The target is the endospore appendages core domain-containing protein of Virgibacillus dokdonensis.

Target sequence: MSNSCLGSANSLATNTELMKTNVCHSIRHICDGTTPSTIFLSDAILGISGIFTVTNSSSSCTMNLSVIDANGTIAYSIPPQSSVAITADTLTSITYTCTGADPTAFCTGSFEASLYYCVDC

Starting minibinder: NNEAEEEAYRSQMGAFEEFLRQFERLLRRAIKEGKSKKRIRKLRRQIRLFKRQIRLLQKLIDKARNS

In silico complex, binder last:
């Protein structure tokens, strides 16, 4: 019998493997209210989940996110000078538009994420 | 201009390349440890999927540069 160490201080003594990476990039997009852009492109078959923060640093434009994951499509509206923190299960995509009074202005900001894949979870 | 799109796709490609390195290490370990053929096939499939995603992102980078 060989289970002598399963009850040790290491509750991670399973066959589970967590693979992680980080990604960040800037955001700059026209505030015409209609043209979409992609923050993160994945696919459910890839099995990637994550925790991410989207920051809207613009003075006047709103970022309108569409996050698609295993739970469906969720919309977020990020006002100027604001951030949102989001978790996603088996992420398909994060896309967005920017809306503002001046359609020639640009929304600016950042995307920062901790992404993971869990083997045998 | 598509400079922001190119940056976003390059950053994403880097994340998938890091996942690929981690999967490749896990595959080597699974072979060394004699894990089942089913588990080794699953890991190889996942590696192929990440490679496909990296190729897609490269195409999107190229498209962003040309527009």
């Amino acid at each position: 019998m060989s289970n002598s160490c399963l009850g040790s201080a290491n509750s991670l003594a399973t066959n589970t493997e967590l693979m992680k990476t980080n990604v960040c990039h800037s955001i700059r997009h026209i505030c015409d209210g209609t043209t979409p852009s992609t923050i993160f492109l994945s696919d459910a078959i890839l099995g990637i989940s994550g925790i991410f923060t989207v920051t809207n640093s613009s003075s006047s434009c709103t970022m309108n996110l569409s996050v698609i994951d295993a739970n469906g499509t969720i919309a977020y509206s990020i006002p100027p000078q604001s951030s949102v923190a989001i978790t996603a299960d088996t992420l398909t995509s994060i896309t967005y538009t920017c809306t503002g009074a001046d359609p020639t202005a640009f929304c600016t900001g950042s995307f920062e994420a901790s992404l993971y894949y869990c083997v045998d979870c | 201009n598509n400079e922001a799109e190119e940056e976003a796709y390059r950053s994403q490609m880097g994340a998938f390349e890091e996942f690929l390195r981690q999967f490749e290490r896990l595959l080597r370990r699974a072979i060394k440890e004699g894990k089942s053929k089913k588990r080794i096939r699953k890991l190889r499939r996942q590696i192929r999927l990440f490679k496909r995603q990296i190729r897609l992102l490269q195409k999107l980078i190229d498209k962003a540069r040309n527009s």

Every structure and outcome described here comes from a model's prediction, not from an experiment.

## Trial 1: Arg52 and Leu56

What does R52D/L56V do in the binder's second helix? Predicted binding is unchanged, so the starting sequence remains the working design. Arg52 only grazes target Ile45, Leu56 rests against target Leu41, and neither shorter replacement keeps a steady contact. Both contacts appear dispensable.

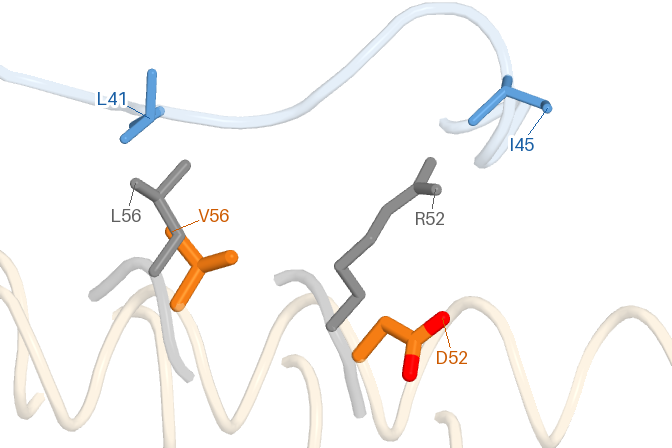
R52D/L56V near target Leu41 and Ile45, with old side chains gray, new ones orange and target residues blue. These views use one predicted model apiece and draw its polar contacts as dashes; the text counts only contacts that most of the models share.

## Trial 2: Gln46

Can histidine replace glutamine in the second helix, as Q46H? Predicted binding is weaker, and the mutation is dropped. Both side chains touch and hydrogen-bond to target Tyr117, but only glutamine bonds to the backbone of target Leu46. Binder Arg29 also loses its salt bridge to target Glu17. The rigid ring may fit less easily than the flexible amide.

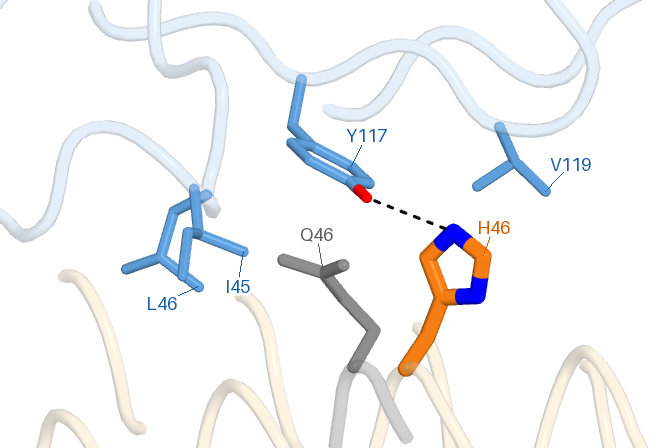
Q46H with target Ile45, Leu46, Tyr117 and Val119.

## Trial 3: Ala15

What if A15G removes a methyl group from the first helix? The calculation shows no preference, so alanine stays. It brushes target Thr21, Asn22, Val23 and Leu115, while glycine still brushes Thr21 and Val23. Such light contact probably leaves little to lose.

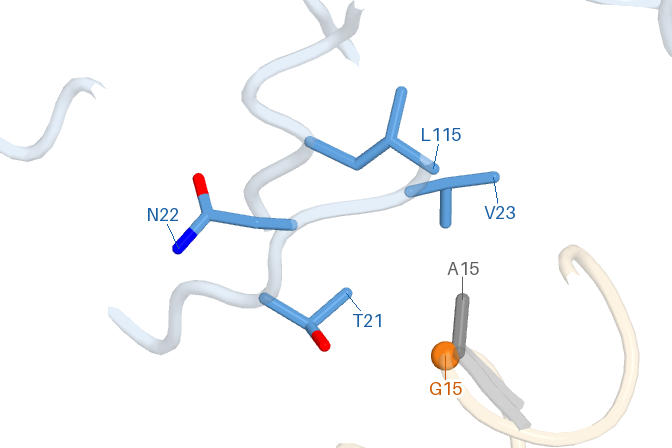
A15G with target Thr21, Asn22, Val23 and Leu115.

## Trial 4: Phe19

How does F19L fare in the first helix? It is predicted to be tolerated, without displacing the working design. Phenylalanine lies against target Met19, Lys20, Thr21, Ile48, Leu115 and Tyr116; leucine reaches only Met19, Lys20 and Thr21. A smaller hydrophobic group seems sufficient.

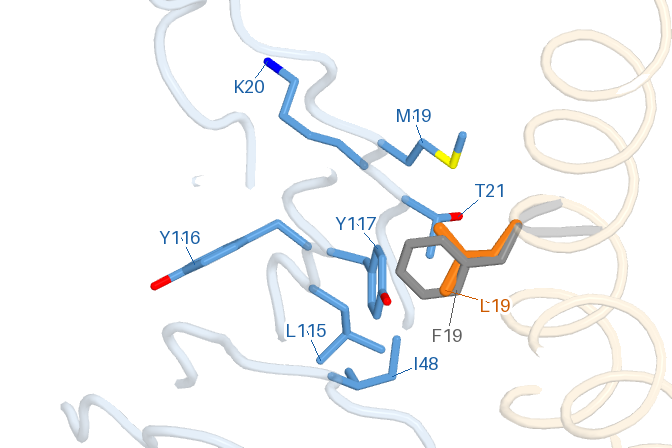
F19L among target Met19, Lys20, Thr21, Ile48 and Leu115.

## Trial 5: Tyr9

Does removing a first-helix hydroxyl with Y9F matter? Predicted binding holds steady, and tyrosine is retained. Phenylalanine settles against target Thr38, which tyrosine only skims, but the closer contact brings no evident benefit.

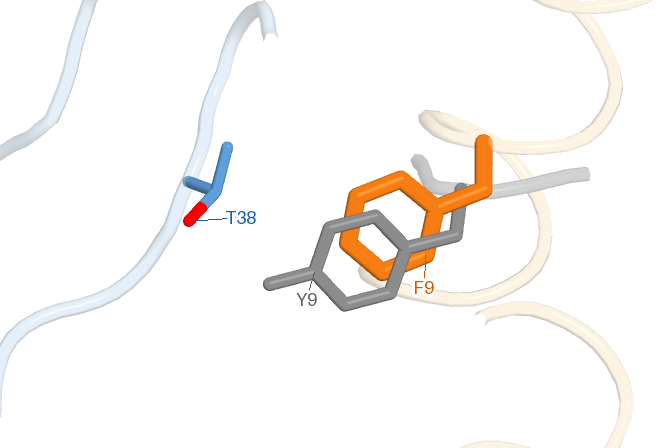
Y9F beside target Thr38.

## Trial 6: Ala4 and Gln53

What follows from A4E/Q53R, a mutation in each helix? The pair is strongly disfavored by the calculation and is discarded. The binder adopts a different pose, where Glu4 turns a faint contact with target Arg28 into a salt bridge. Gln53 bonds to the target's Leu41 backbone and touches its Leu46, whereas Arg53 engages target Thr38 instead. The new contacts apparently cannot make up for the original arrangement, though neither mutation can be blamed alone.

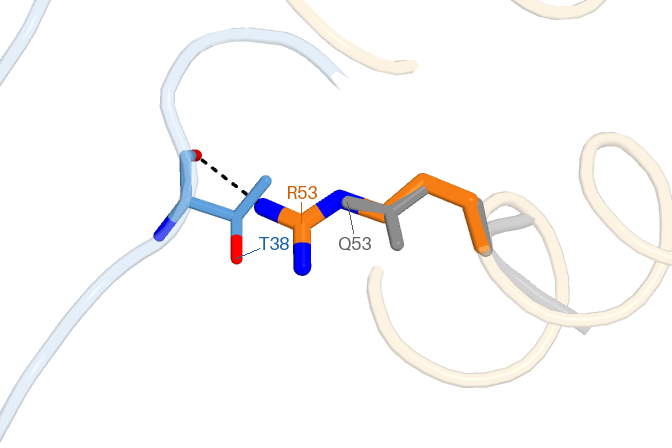
Q53R with target Thr38, the old binder overlaid on the new pose.

## Trial 7: Phe19 and Gln53

And F19T/Q53K, again spanning both helices? This pair comes out behind in the prediction and is set aside. Thr19 trades phenylalanine's broad packing for hydrogen bonds to target Thr21 and Tyr117. Lys53 bonds to the backbone of target Ser42 instead of Leu41. Lost hydrophobic cover is a plausible cause, but the lysine could also contribute.

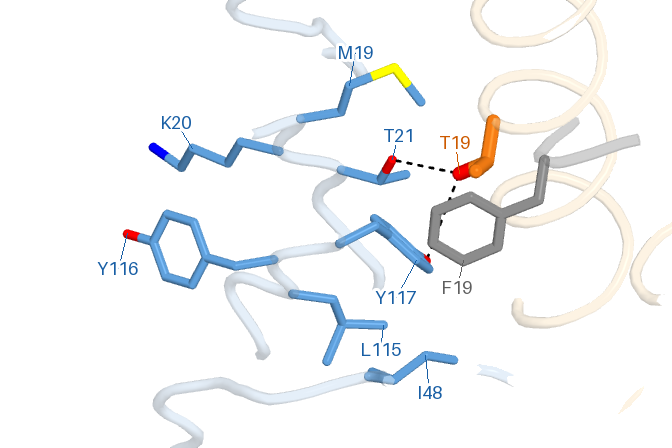
F19T among target Met19, Thr21, Ile48 and Tyr117.

## Trial 8: Glu5 and Glu7

What about E5K/E7D, early in the first helix? Predicted binding stays level, and both glutamates remain. Glu5 grazes target Ser37, while Glu7 touches target His25 and hydrogen-bonds to Ser26. Neither replacement holds a steady contact, suggesting that even these hydrogen bonds add little.

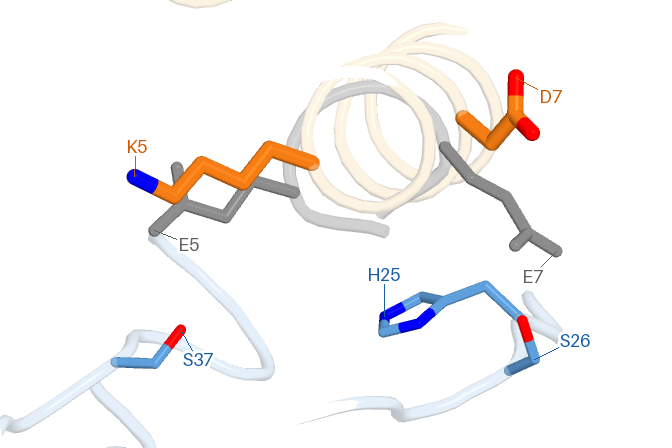
E5K/E7D near target His25, Ser26 and Ser37.

## Trial 9: Gln53

How does an acid fare in the second helix, with Q53E? It is predicted to be tolerated, but is not adopted. Glutamate keeps the packing against target Leu46, loses the bond to the Leu41 backbone and sits near the like-charged target Asp43. New contacts from binder Glu5 and Tyr9 to target Thr38 may compensate.

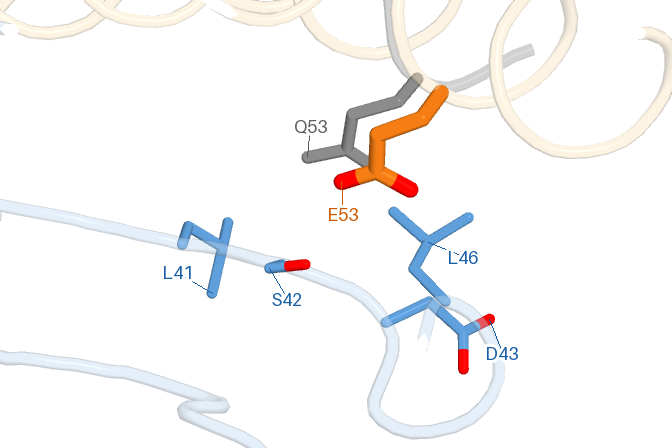
Q53E with target Leu41, Ser42, Asp43 and Leu46.

## Trial 10: Glu18 and Phe23

What happens when E18D/F23V shrinks two first-helix side chains? Predicted binding is stronger, and this becomes the working design. Asp18 adds a hydrogen bond to target Thr21, which glutamate only touches. Val23 keeps phenylalanine's contacts with target Met19 and Tyr117. Binder Phe19 and Phe50 now also reach target Tyr117, and binder Leu43 meets target Val119. Less bulk may let the helices settle closer, though the credit belongs to the pair.

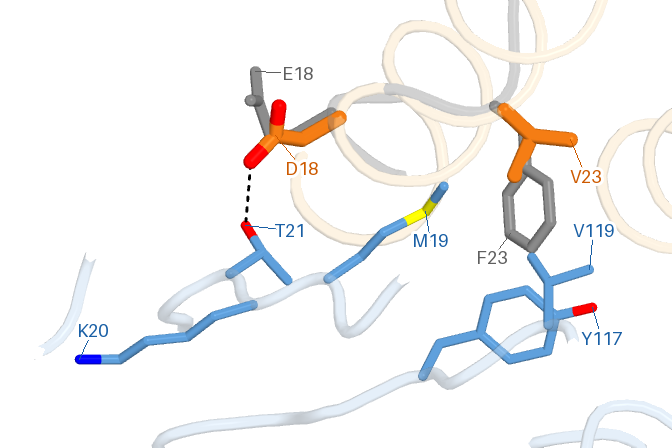
E18D/F23V with target Met19, Thr21, Tyr117 and Val119.

## Trial 11: Gln46

How does Q46H fare in this background? It is predicted to diminish binding, so glutamine stays. Histidine keeps the bond to target Tyr117 and adds packing against target Leu46, while binder Gln53 loses its own contact there. Gln46 already lacks its earlier backbone bond, so that cannot explain both histidine results, and the contacts offer no clear cause.

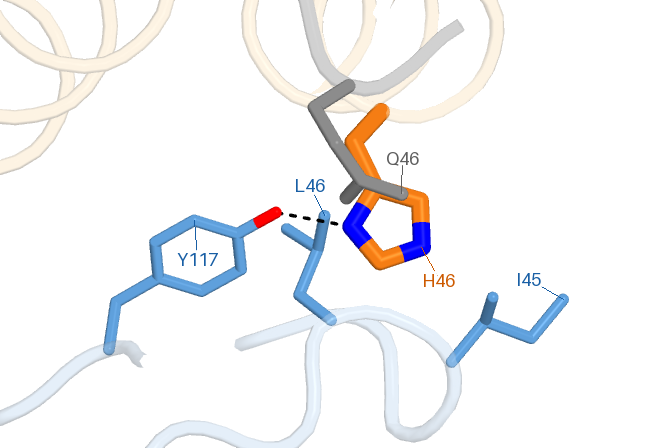
Q46H with target Ile45, Leu46 and Tyr117.

## Trial 12: Ser11

What does S11A do in the first helix? Predicted binding is much the same, and serine is kept. Alanine still touches target His25 but cannot hydrogen-bond to the backbone of target Cys24. That bond seems optional, perhaps because water can satisfy the backbone equally well.

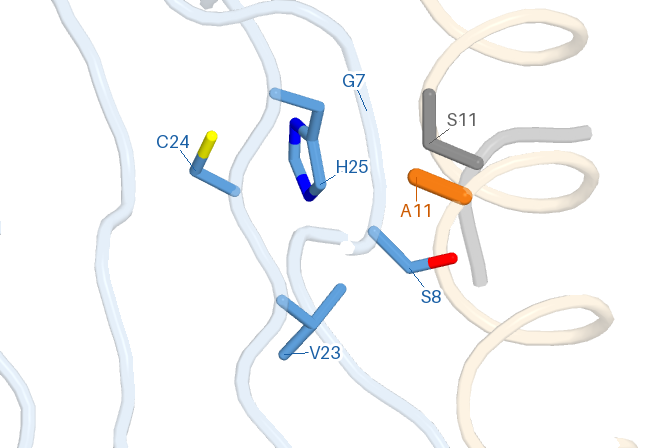
S11A beside target Val23, Cys24 and His25.

## Trial 13: Ile54

Does I54V, in the second helix, make a difference? The prediction is a tie, leaving the working design as it is. Neither side chain steadily touches the target, which probably explains the indifference.

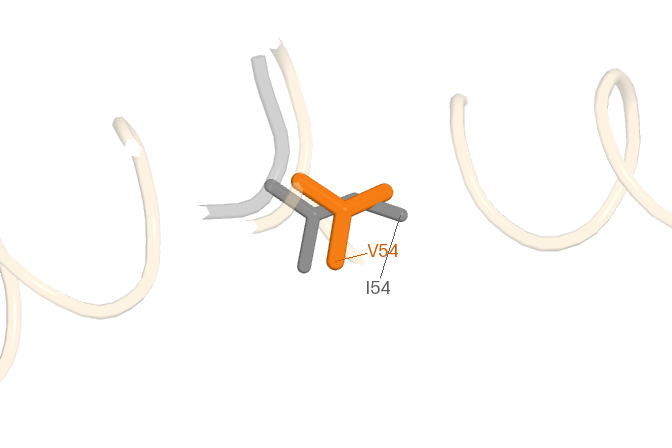
I54V, with no target residue close enough to be drawn.

## Trial 14: Gln12

What if Q12L makes a first-helix position hydrophobic? It is predicted to boost binding and joins the working design. Glutamine touches target Phe40 and hydrogen-bonds to the backbone of target Ile39 and Leu41. Leucine keeps only the Phe40 contact, while binder Arg39 gains a salt bridge to target Glu17. Burying a nonpolar group against this aromatic ring plausibly outweighs the lost bonds, since an amide must shed water to form them.

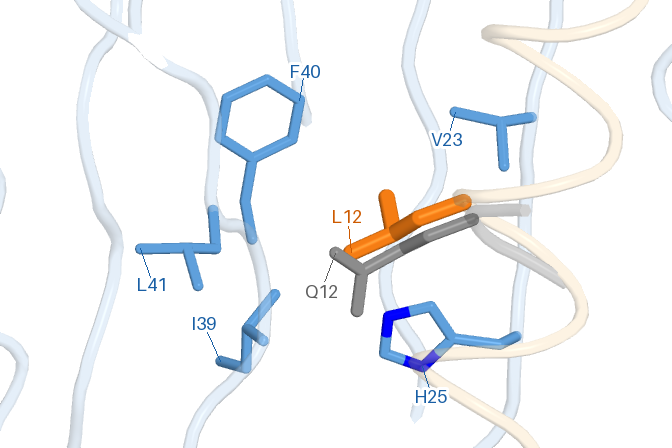
Q12L with target Ile39, Phe40 and Leu41.

## Trial 15: Phe19

What does an added hydroxyl do, as F19Y? The calculation disfavors it, and phenylalanine stays. Tyrosine hydrogen-bonds to the backbone of target Leu115 and Tyr116, but no longer packs against them or Lys20. Binder Gln22 also loses its bond to the target's Lys20 backbone. A polar tip may be costly in this largely hydrophobic site, even with bonding partners.

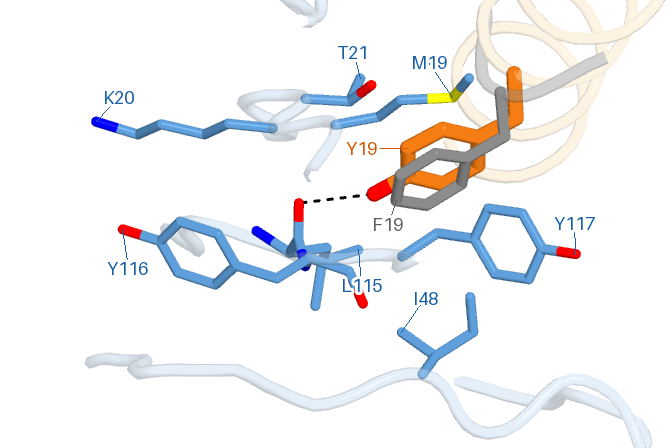
F19Y among target Lys20, Leu115, Tyr116 and Tyr117.

## Trial 16: Glu5

Does reversing a first-helix charge with E5R matter? Predicted binding does not shift, and glutamate remains. It skims target Ser37 and Thr38, and arginine skims only Ser37. The position seems too peripheral for charge to count.

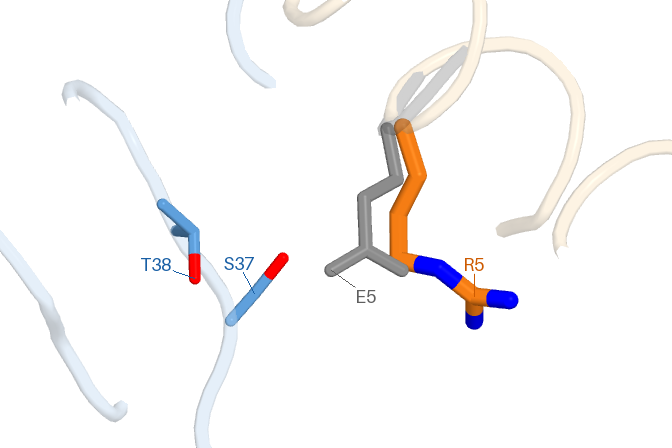
E5R near target Ser37 and Thr38.

## Trial 17: Phe19

How about a branched side chain, with F19I? It is predicted to be tolerated, and the working design stands. Of phenylalanine's many neighbors, isoleucine retains only target Thr21 and Tyr117. Alongside leucine, tyrosine and threonine, this suggests that being nonpolar matters more here than breadth of contact.

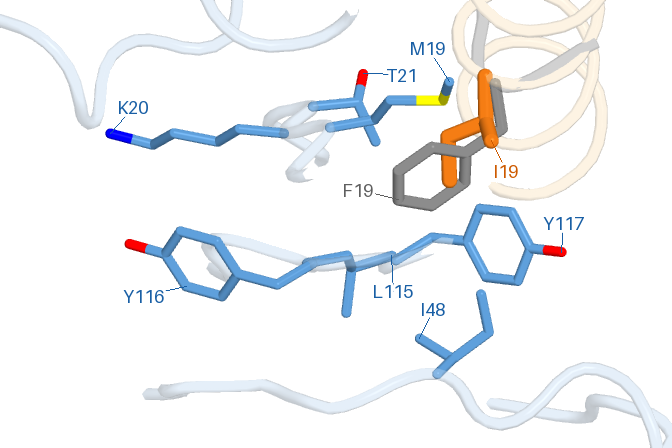
F19I among target Met19, Thr21, Ile48 and Tyr117.

## Trial 18: Ser11 and Ala15

What comes of enlarging two first-helix residues with S11T/A15I? The pair is predicted to be damaging and is not kept. Thr11 touches target His25 but lacks serine's bond to the Cys24 backbone. Ile15 spreads beyond alanine's contact with target Val23 to Thr21 and Leu115, while binder Glu7 loses packing on target His25 and Ser26. Since smaller residues are tolerated at both positions, added bulk may wedge the helix away, though either mutation could be responsible.

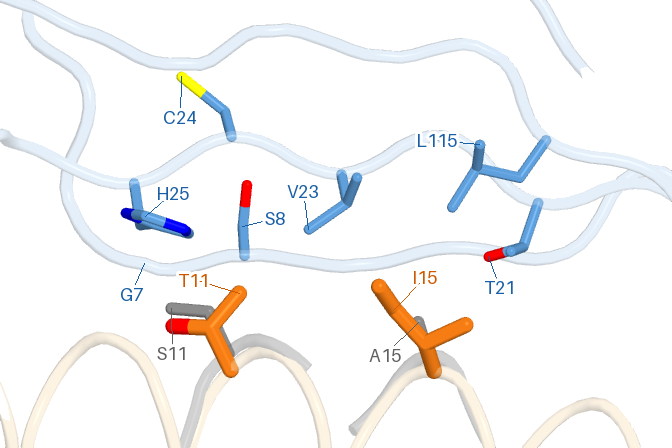
S11T/A15I with target Thr21, Val23, Cys24, His25 and Leu115.

## Trial 19: Arg39

What does R39Y do in the second helix? It comes out even in the prediction, so arginine stays. Tyrosine gives up salt bridges to target Glu17 and Asp120 and lies against target Val119 instead. The packing may offset the loss, or the bridges may contribute little.

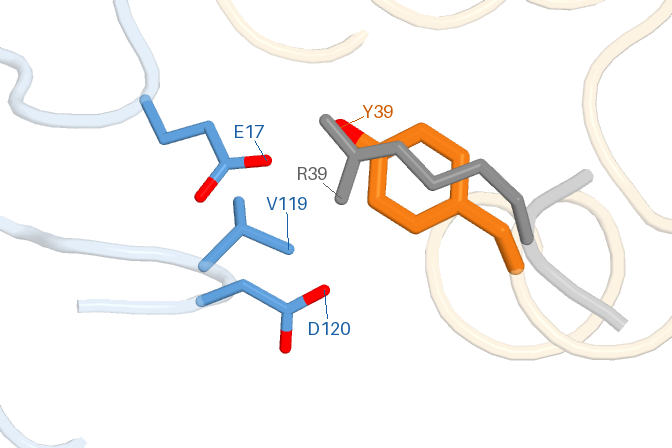
R39Y with target Glu17, Val119 and Asp120.

## The resulting design

The best design carries Q12L/E18D/F23V. Its predicted binding is stronger than the starting design's, and its interface is modelled with confidence.

Final sequence: NNEAEEEAYRSLMGAFEDFLRQVERLLRRAIKEGKSKKRIRKLRRQIRLFKRQIRLLQKLIDKARNS

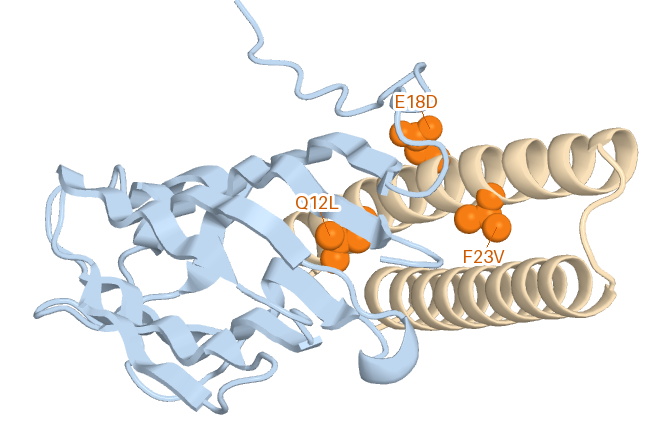
The final complex, target pale blue and binder pale orange, with side chains that differ from the start as orange spheres.

## What this target wants

The predictions favor nonpolar side chains along the binder's first helix: leucine at 12 against target Phe40, and phenylalanine, leucine or isoleucine at 19 near target Thr21 and Tyr117. They favor Asp18 and Val23 as a pair, the former bonding to target Thr21 and the latter touching Met19 and Tyr117. Binder Phe16 and Phe50 cover target Leu46 and Ile48, though neither is varied here.

In the second helix, the predictions prefer glutamine to histidine at 46, beside target Tyr117, and accept glutamine or glutamate at 53. Binder positions 5, 7, 9, 39, 52, 54 and 56 tolerate the substitutions tried.

The calculations argue against tyrosine at binder position 19. Less certainly, because these occur only in paired mutations, they argue against threonine there, a positive charge at 53 and extra bulk at 11 and 15. Overall, they favor a close hydrophobic fit over simply adding hydrogen bonds or salt bridges.